# Nanobody substitutions against an archaeal adenylyltransferase

The target was nicotinamide-nucleotide adenylyltransferase from Aeropyrum pernix.

Target sequence: MKRLLVVGRFQPPHLGHLHTIKWALGRAEEVIVVVGSAQESYTLENPMTAGERVHALRLMLEELDDWCRRLMIAPVPDIAMNKVWVQYLKMLLPPFDGVVSGNELVLMLFEDMGLAALRPPMFRRGECSGTRIRRLMASGESGWEDCLHPQVRRYVEEIGLPERLRRLQEMR

Starting nanobody, numbered sequentially along the chain: QLQLVESGGGLVQAGGSMRLSCAASRNINFADMGWHRQAPGKQRELVAKIYDGEDDYADSVKGRFTISRDNTKNTVYLQMNSLKVEDTAVYYCAALNFLGKVVYWGQGTQVTVSS

In silico complex, binder last:
Amino acid sequence: MKRLLVVGRFQPPHLGHLHTIKWALGRAEEVIVVVGSAQESYTLENPMTAGERVHALRLMLEELDDWCRRLMIAPVPDIAMNKVWVQYLKMLLPPFDGVVSGNELVLMLFEDMGLAALRPPMFRRGECSGTRIRRLMASGESGWEDCLHPQVRRYVEEIGLPERLRRLQEMR
Amino acid sequence: QLQLVESGGGLVQAGGSMRLSCAASRNINFADMGWHRQAPGKQRELVAKIYDGEDDYADSVKGRFTISRDNTKNTVYLQMNSLKVEDTAVYYCAALNFLGKVVYWGQGTQVTVSS
């Protein structure tokens, strides 16, 4: 295929995301990493800015062969009409042939539009999810660190993401 | 198109229990699913969310409500225990995208808790 999407919030980017992106690069010439909810930041569900997420993704992906030519990172704001989300992506992105996702609803939306919908092997399902990582960070618990690429781990510590989440949780 | 059909609502006394079911018309394995509710004169609010390996709850229902799924039946459940009059609402099943936004709503089922 020419181009496949990998979609996520990347709050933060984790090894499951890296595994999916590498798998997608085996099936397309180019991969577009779509950073969803790009307008959201400083909330428990979306603690990182889009700029922080894009930077963390570059740190994670820059070790991959030919990454400058084969990868695009695209922050995409939300829209009110979620059912037309794939059509919205067609307006914002270069032409794409489909998506790589472990999420059945994402796969269904792409299939219903006549696009390819590829189901990757899942990496450490339930152990390294964004929600679990953020929950552990906010509570001061360990166990999230091994879910992150070493450069991303260093970056989230440098920007104080665990402390940011803890403070956001206290403001509830 | 995905269709979501809720069932199991009705009248229950305070302190009682009730189980809601949401049947999906298509495969929703590993999709993010949720229950929302709307009390009269109030905004619709998230009650519970289930996604791969995790579940999450509104503070007002923690410890009383449990979300679960049966992937072989494409069905999501909400077990509601220790019901309060304040839990009276129309309960809606929801399918969420990976951004946490609702893409599909069910028609809703009424839950009425009497004192």

Every structure and outcome here was computed by a prediction model, and no binding was measured.

## 1. F98P

In the binder's CDR3, F98 rested against target V7, G8, W85 and V106. Proline was predicted to leave the stability of the complex about the same, so the starting design was kept. Of those contacts, P98 retained only V106, but binder Y51 gained a hydrogen bond to target T131 and binder L99 reached target G8, perhaps compensating.

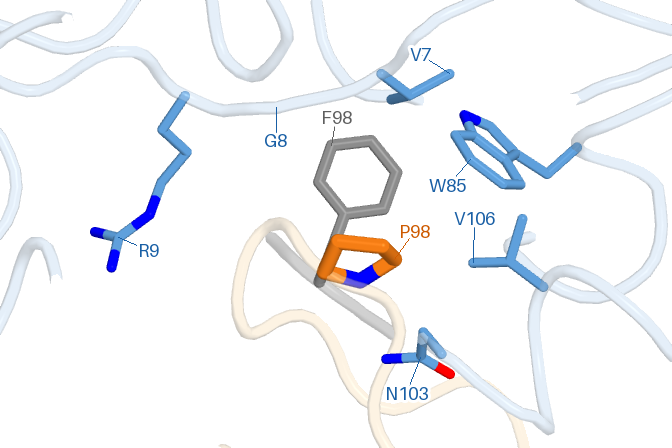
F98P, with the old side chain gray, the new one orange, and target V7, G8, R9, W85, N103 and V106 blue. Dashes in these pictures mark polar contacts in a single prediction; the text counts only contacts that most of the models share.

## 2. Y51E

Y51 in CDR2 lay against target T131. Glutamate was predicted to stabilize the complex greatly, and this mutant became the best design so far. E51 formed a salt bridge with target R9, while neighbouring binder D52 gained hydrogen bonds to T131, including its backbone. This polar patch probably suited a complementary charge better than an aromatic ring.

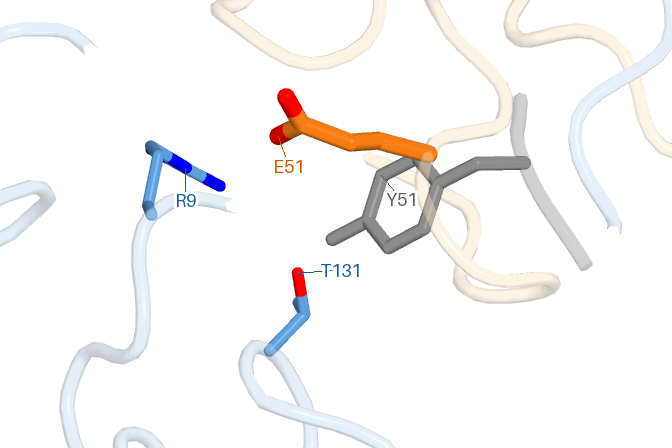
Y51E beside target R9 and T131.

## 3. K101I

In the best design so far, CDR3 residue K101 leaned on target N82. Isoleucine was predicted to destabilize the complex and was dropped. I101 touched target D78 instead, and binder V102 lost its backbone hydrogen bond to N82. A branched, nonpolar side chain may have been a poor partner for these polar residues.

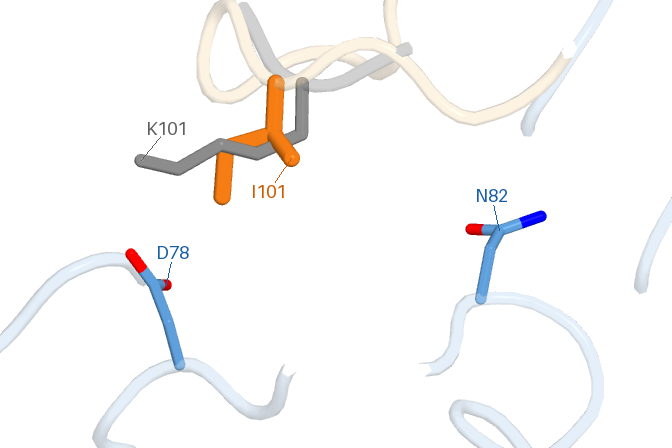
K101I beside target D78 and N82.

## 4. D32E + F98P

D32 in CDR1 only grazed target N103, while binder F98 contacted target V7, G8, W85 and V106. Together, the substitutions were predicted to destabilize the complex, and neither was kept. E32 found no steady partner, P98 held only V106, and binder E51 lost its salt bridge to target R9, although binder D52 gained one to target R125. Proline alone had been neutral, which casts suspicion on D32E, but that comparison preceded Y51E.

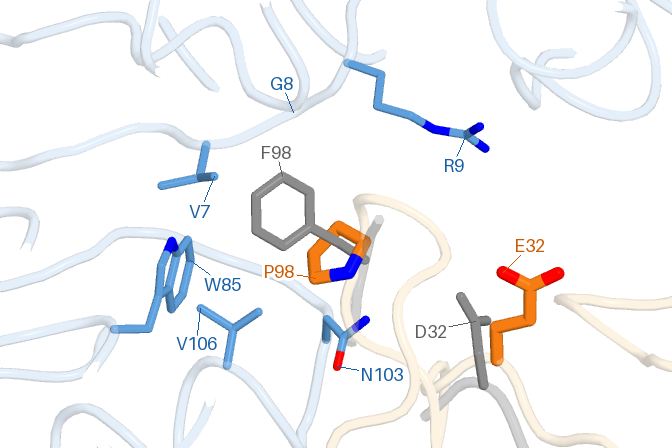
D32E + F98P with target V7, G8, R9, W85, N103 and V106.

## 5. F30N

The ring of F30 in CDR1 sat against target R125. Asparagine was predicted to stabilize the complex and was carried forward with Y51E. N30 merely brushed target G102, N103 and R125, and the backbone hydrogen bond from binder V102 to target N82 disappeared. The contacts did not explain the improvement.

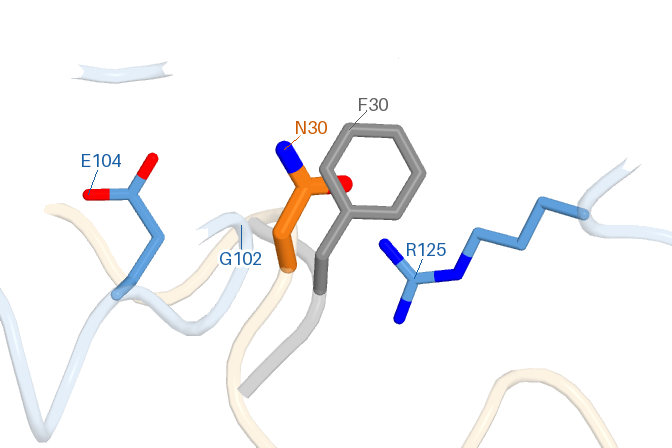
F30N near target G102, E104 and R125.

## 6. R26N

R26 in CDR1 touched target M108 and formed a salt bridge with D112, both in a helix. This mutant was predicted to destabilize the complex severely, so arginine stayed. N26 still reached M108, but the short, neutral side chain could not supply the salt bridge, suggesting that the charge pair mattered considerably.

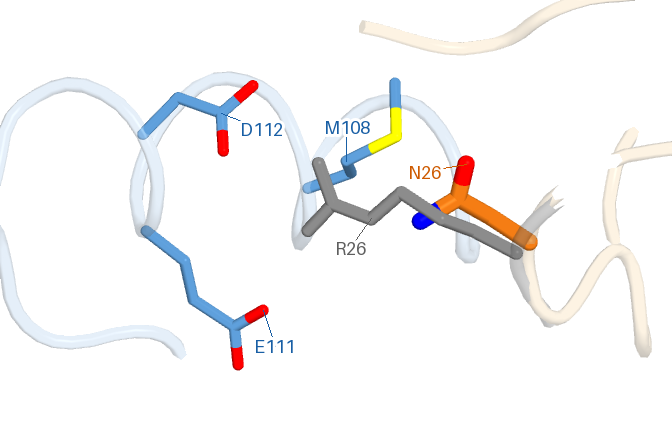
R26N with target M108, E111 and D112.

## 7. F98Q + Y104S

Within CDR3, F98 contacted target V7, G8, W85 and V106, and Y104 lay on target K83 and L105. The pair was predicted to destabilize the complex strongly and was discarded. Q98 touched V7, N103 and V106 and hydrogen-bonded to target S101 and the V7 backbone, whereas S104 had no lasting contact. The new bonds apparently could not make up for removing both rings, though the cost could not be assigned to either substitution.

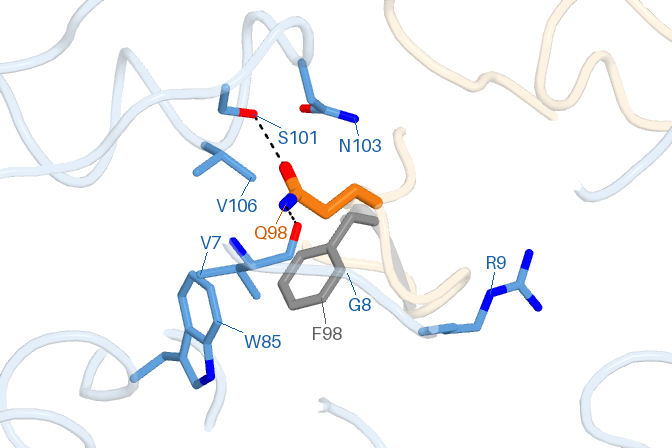
F98Q among target V7, G8, R9, W85, S101, N103 and V106.

## 8. K101I

This substitution recurred with F30N in place, when binder K101 both touched target N82 and formed a salt bridge with target D78. It was again predicted to destabilize the complex, and lysine remained. I101 contacted both residues but could not pair with the aspartate's charge. Both results suggested a preference for a long, positive side chain here.

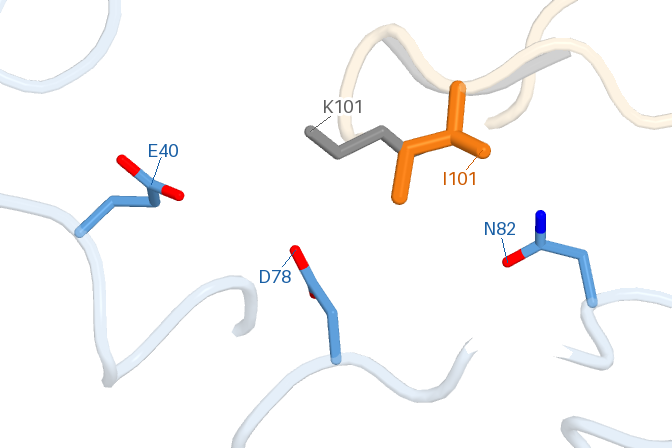
K101I near target E40, D78 and N82.

## 9. I28L + F98V

I28 in CDR1 skimmed target E104, and binder F98 still met target V7, G8, W85 and V106. Predicted to stabilize the complex, this mutant became the best design so far. L28 settled against target L105, and V98 against target V7, N103 and V106. Binder L99 gained contact with G8 and W85, and binder V102 recovered its backbone hydrogen bond to target N82. The smaller valine may have let CDR3 settle differently, but neither substitution was tested alone.

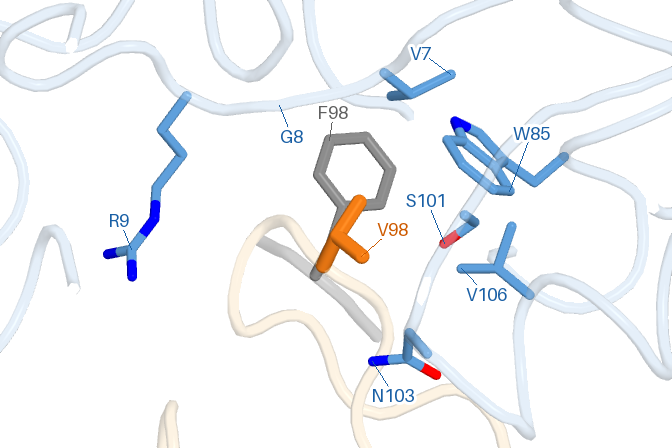
F98V among target V7, G8, R9, W85, S101, N103 and V106.

## 10. L96F

L96 in CDR3 made only glancing contact with target N103 and L105. Phenylalanine was predicted to destabilize the complex and was not retained. F96 touched the same residues just as lightly, so the contacts offered no clear reason for the loss.

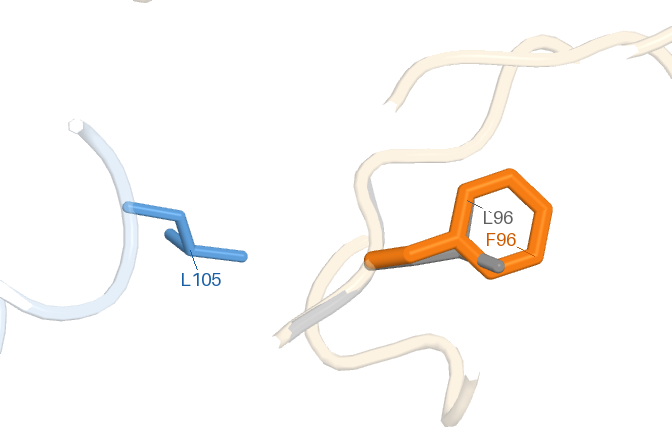
L96F beside target L105.

## 11. V103D

V103 in CDR3 nestled among target N82, K83, L105 and L109. Aspartate was predicted to destabilize the complex sharply and was rejected. D103 kept only N82, adding a backbone hydrogen bond to it, while binder L99 lost target W85 and binder Y104 lost K83. A charge beside the leucines probably gave up hydrophobic packing and unsettled the loop.

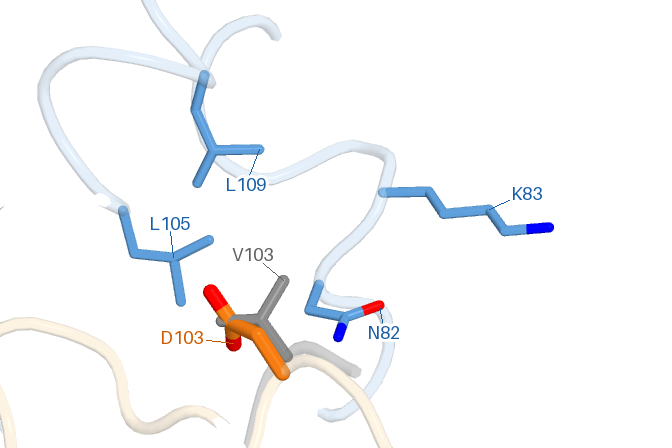
V103D with target N82, K83, L105 and L109.

## 12. V103A

The same binder valine, in contact with target N82, K83, L105 and L109, was next shortened to alanine. This too was predicted to destabilize the complex greatly, so valine stayed. A103 reached only N82, and binder L99 and Y104 again lost contacts. Because alanine is uncharged, the result suggested that this position needed sufficient nonpolar bulk.

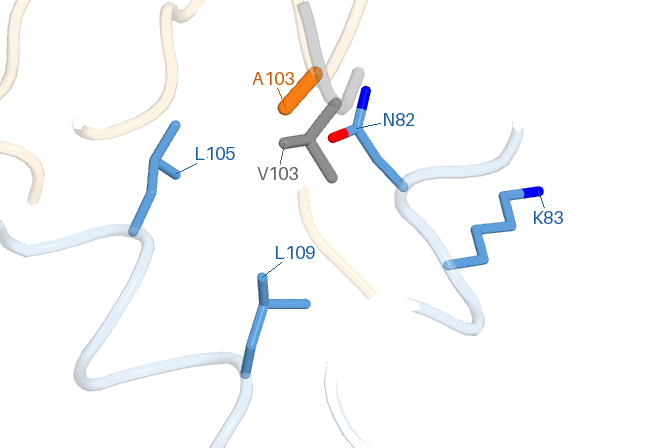
V103A with target N82, K83, L105 and L109.

## 13. A31R

A31 in CDR1 lightly touched target N103, E104 and L105. Arginine was predicted to destabilize the complex severely and was dropped. The mutant could not be placed reliably on the target, leaving its contacts unknown. Too little room for a long, charged side chain was one possible cause.

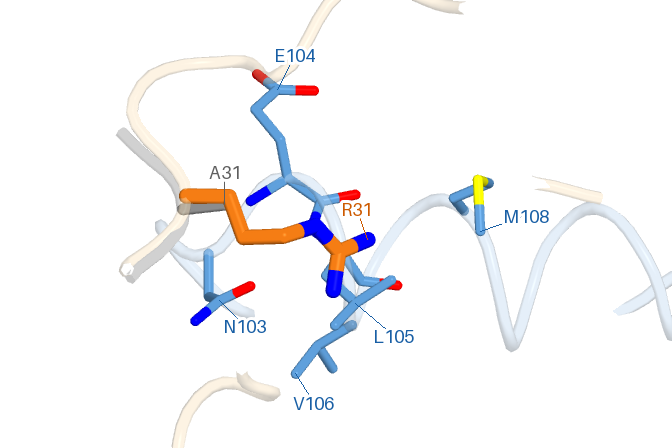
A31R, laid onto the earlier design's pose, near target N103, E104, L105, V106 and M108.

## 14. L99F

L99 in CDR3 fitted against target G8, R9, G36 and W85. The larger phenylalanine was predicted to destabilize the complex, and leucine was kept. F99 had the same partners, but binder V98 lost target V7 and binder V103 lost target L109. The ring may have displaced its neighbours, outweighing gains such as a salt bridge between binder K101 and target E40.

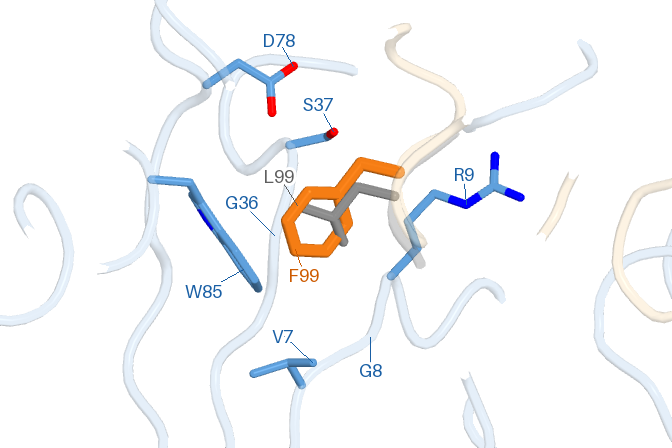
L99F among target V7, G8, R9, G36, S37, D78 and W85.

## 15. Y104K

Binder Y104 lay across target K83, L105 and M108. Lysine was predicted to destabilize the complex and was set aside. K104 made no steady contact, and binder V103 also lost K83. A flexible, positive side chain probably covered this partly hydrophobic surface poorly, especially beside another lysine.

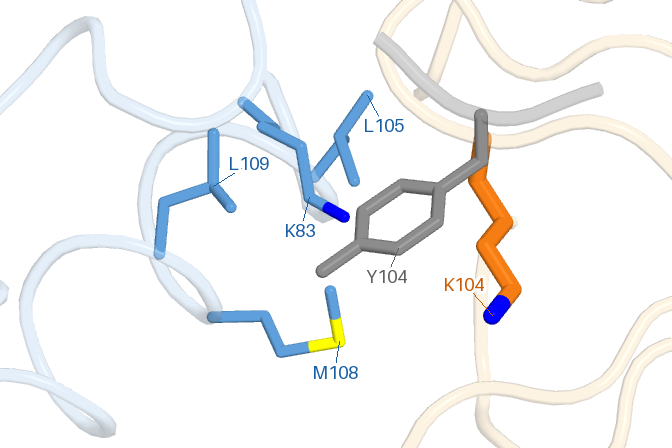
Y104K with target K83, L105, M108 and L109.

## 16. Y57F

Y57 in CDR2 scarcely reached target R172. Removing its hydroxyl was predicted to leave stability essentially unchanged, and the best design so far stood. F57 made the same marginal contact, suggesting that the hydroxyl contributed little.

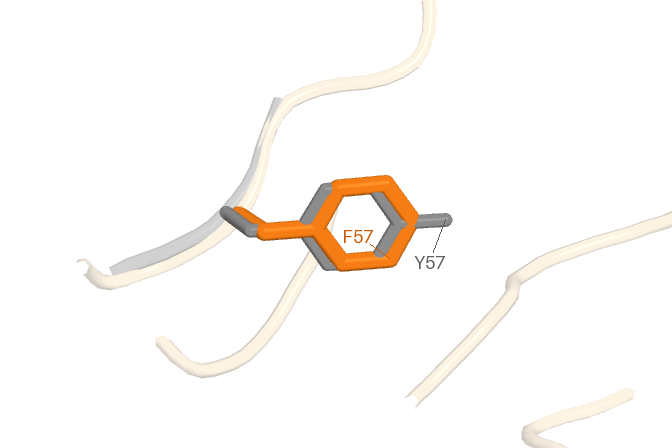
Y57F, with no target residue close enough to be drawn.

## 17. A95S + Y104M

In CDR3, A95 grazed target L105, while Y104 covered target K83, L105 and M108. The combination was predicted to destabilize the complex and was not adopted. S95 still grazed L105, M104 only brushed K83, and binder V103 lost K83. Losing the ring was a plausible cause, consistent with the other Y104 mutants, although A95S was never isolated.

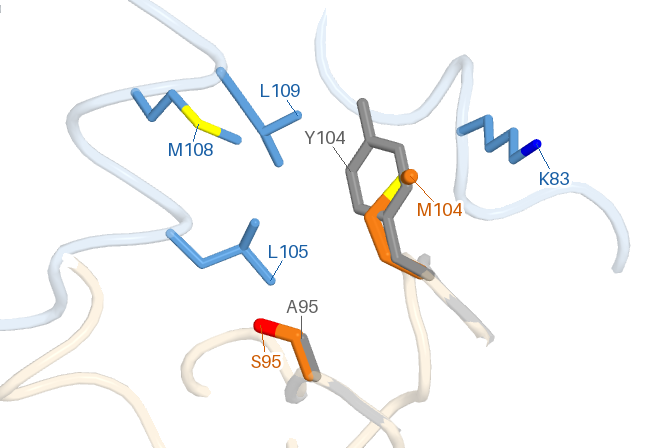
A95S + Y104M with target K83, L105, M108 and L109.

## The final design and what the target favored

The best design overall carried I28L + F30N + Y51E + F98V. Together, these substitutions were predicted to stabilize the complex greatly relative to the start, and the interface was modelled with confidence.

Final sequence: QLQLVESGGGLVQAGGSMRLSCAASRNLNNADMGWHRQAPGKQRELVAKIEDGEDDYADSVKGRFTISRDNTKNTVYLQMNSLKVEDTAVYYCAALNVLGKVVYWGQGTQVTVSS

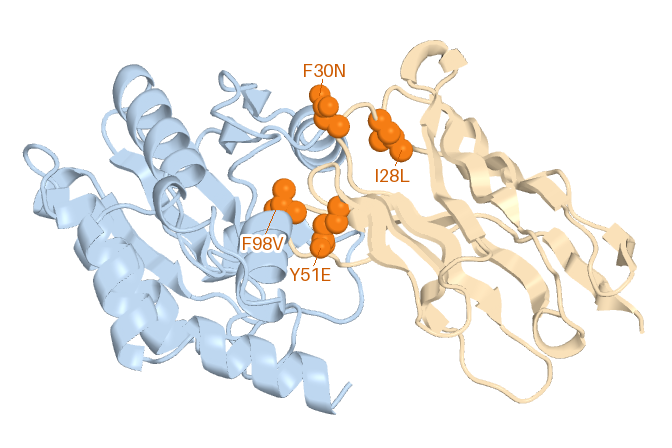
The whole final complex, with the target pale blue, the binder pale orange and the side chains that differ from the start as orange spheres.

The predictions favored a CDR3 with well-fitted nonpolar side chains. Binder position 99 preferred leucine to phenylalanine against target G8, R9, G36 and W85. Position 103 needed valine's bulk beside target L105 and L109, and position 104 did best with tyrosine across target K83, L105 and M108. Position 98 was more tolerant: proline was neutral in the starting design, and valine was favored together with L28.

Around this core, the predictions favored complementary charges, pairing binder R26 with target D112, binder E51 with target R9, and binder K101 with target D78. Asparagine was preferred to phenylalanine at binder position 30, for unclear reasons. The final model also paired binder K49, E54 and D59 with target E45, R135 and R172, respectively, though no mutant tested those salt bridges.

The predictions argued against removing the binder's positive charge at 26 or 101, shrinking or charging 103, giving up the ring at 104, or introducing bulky side chains at 31, 96 or 99.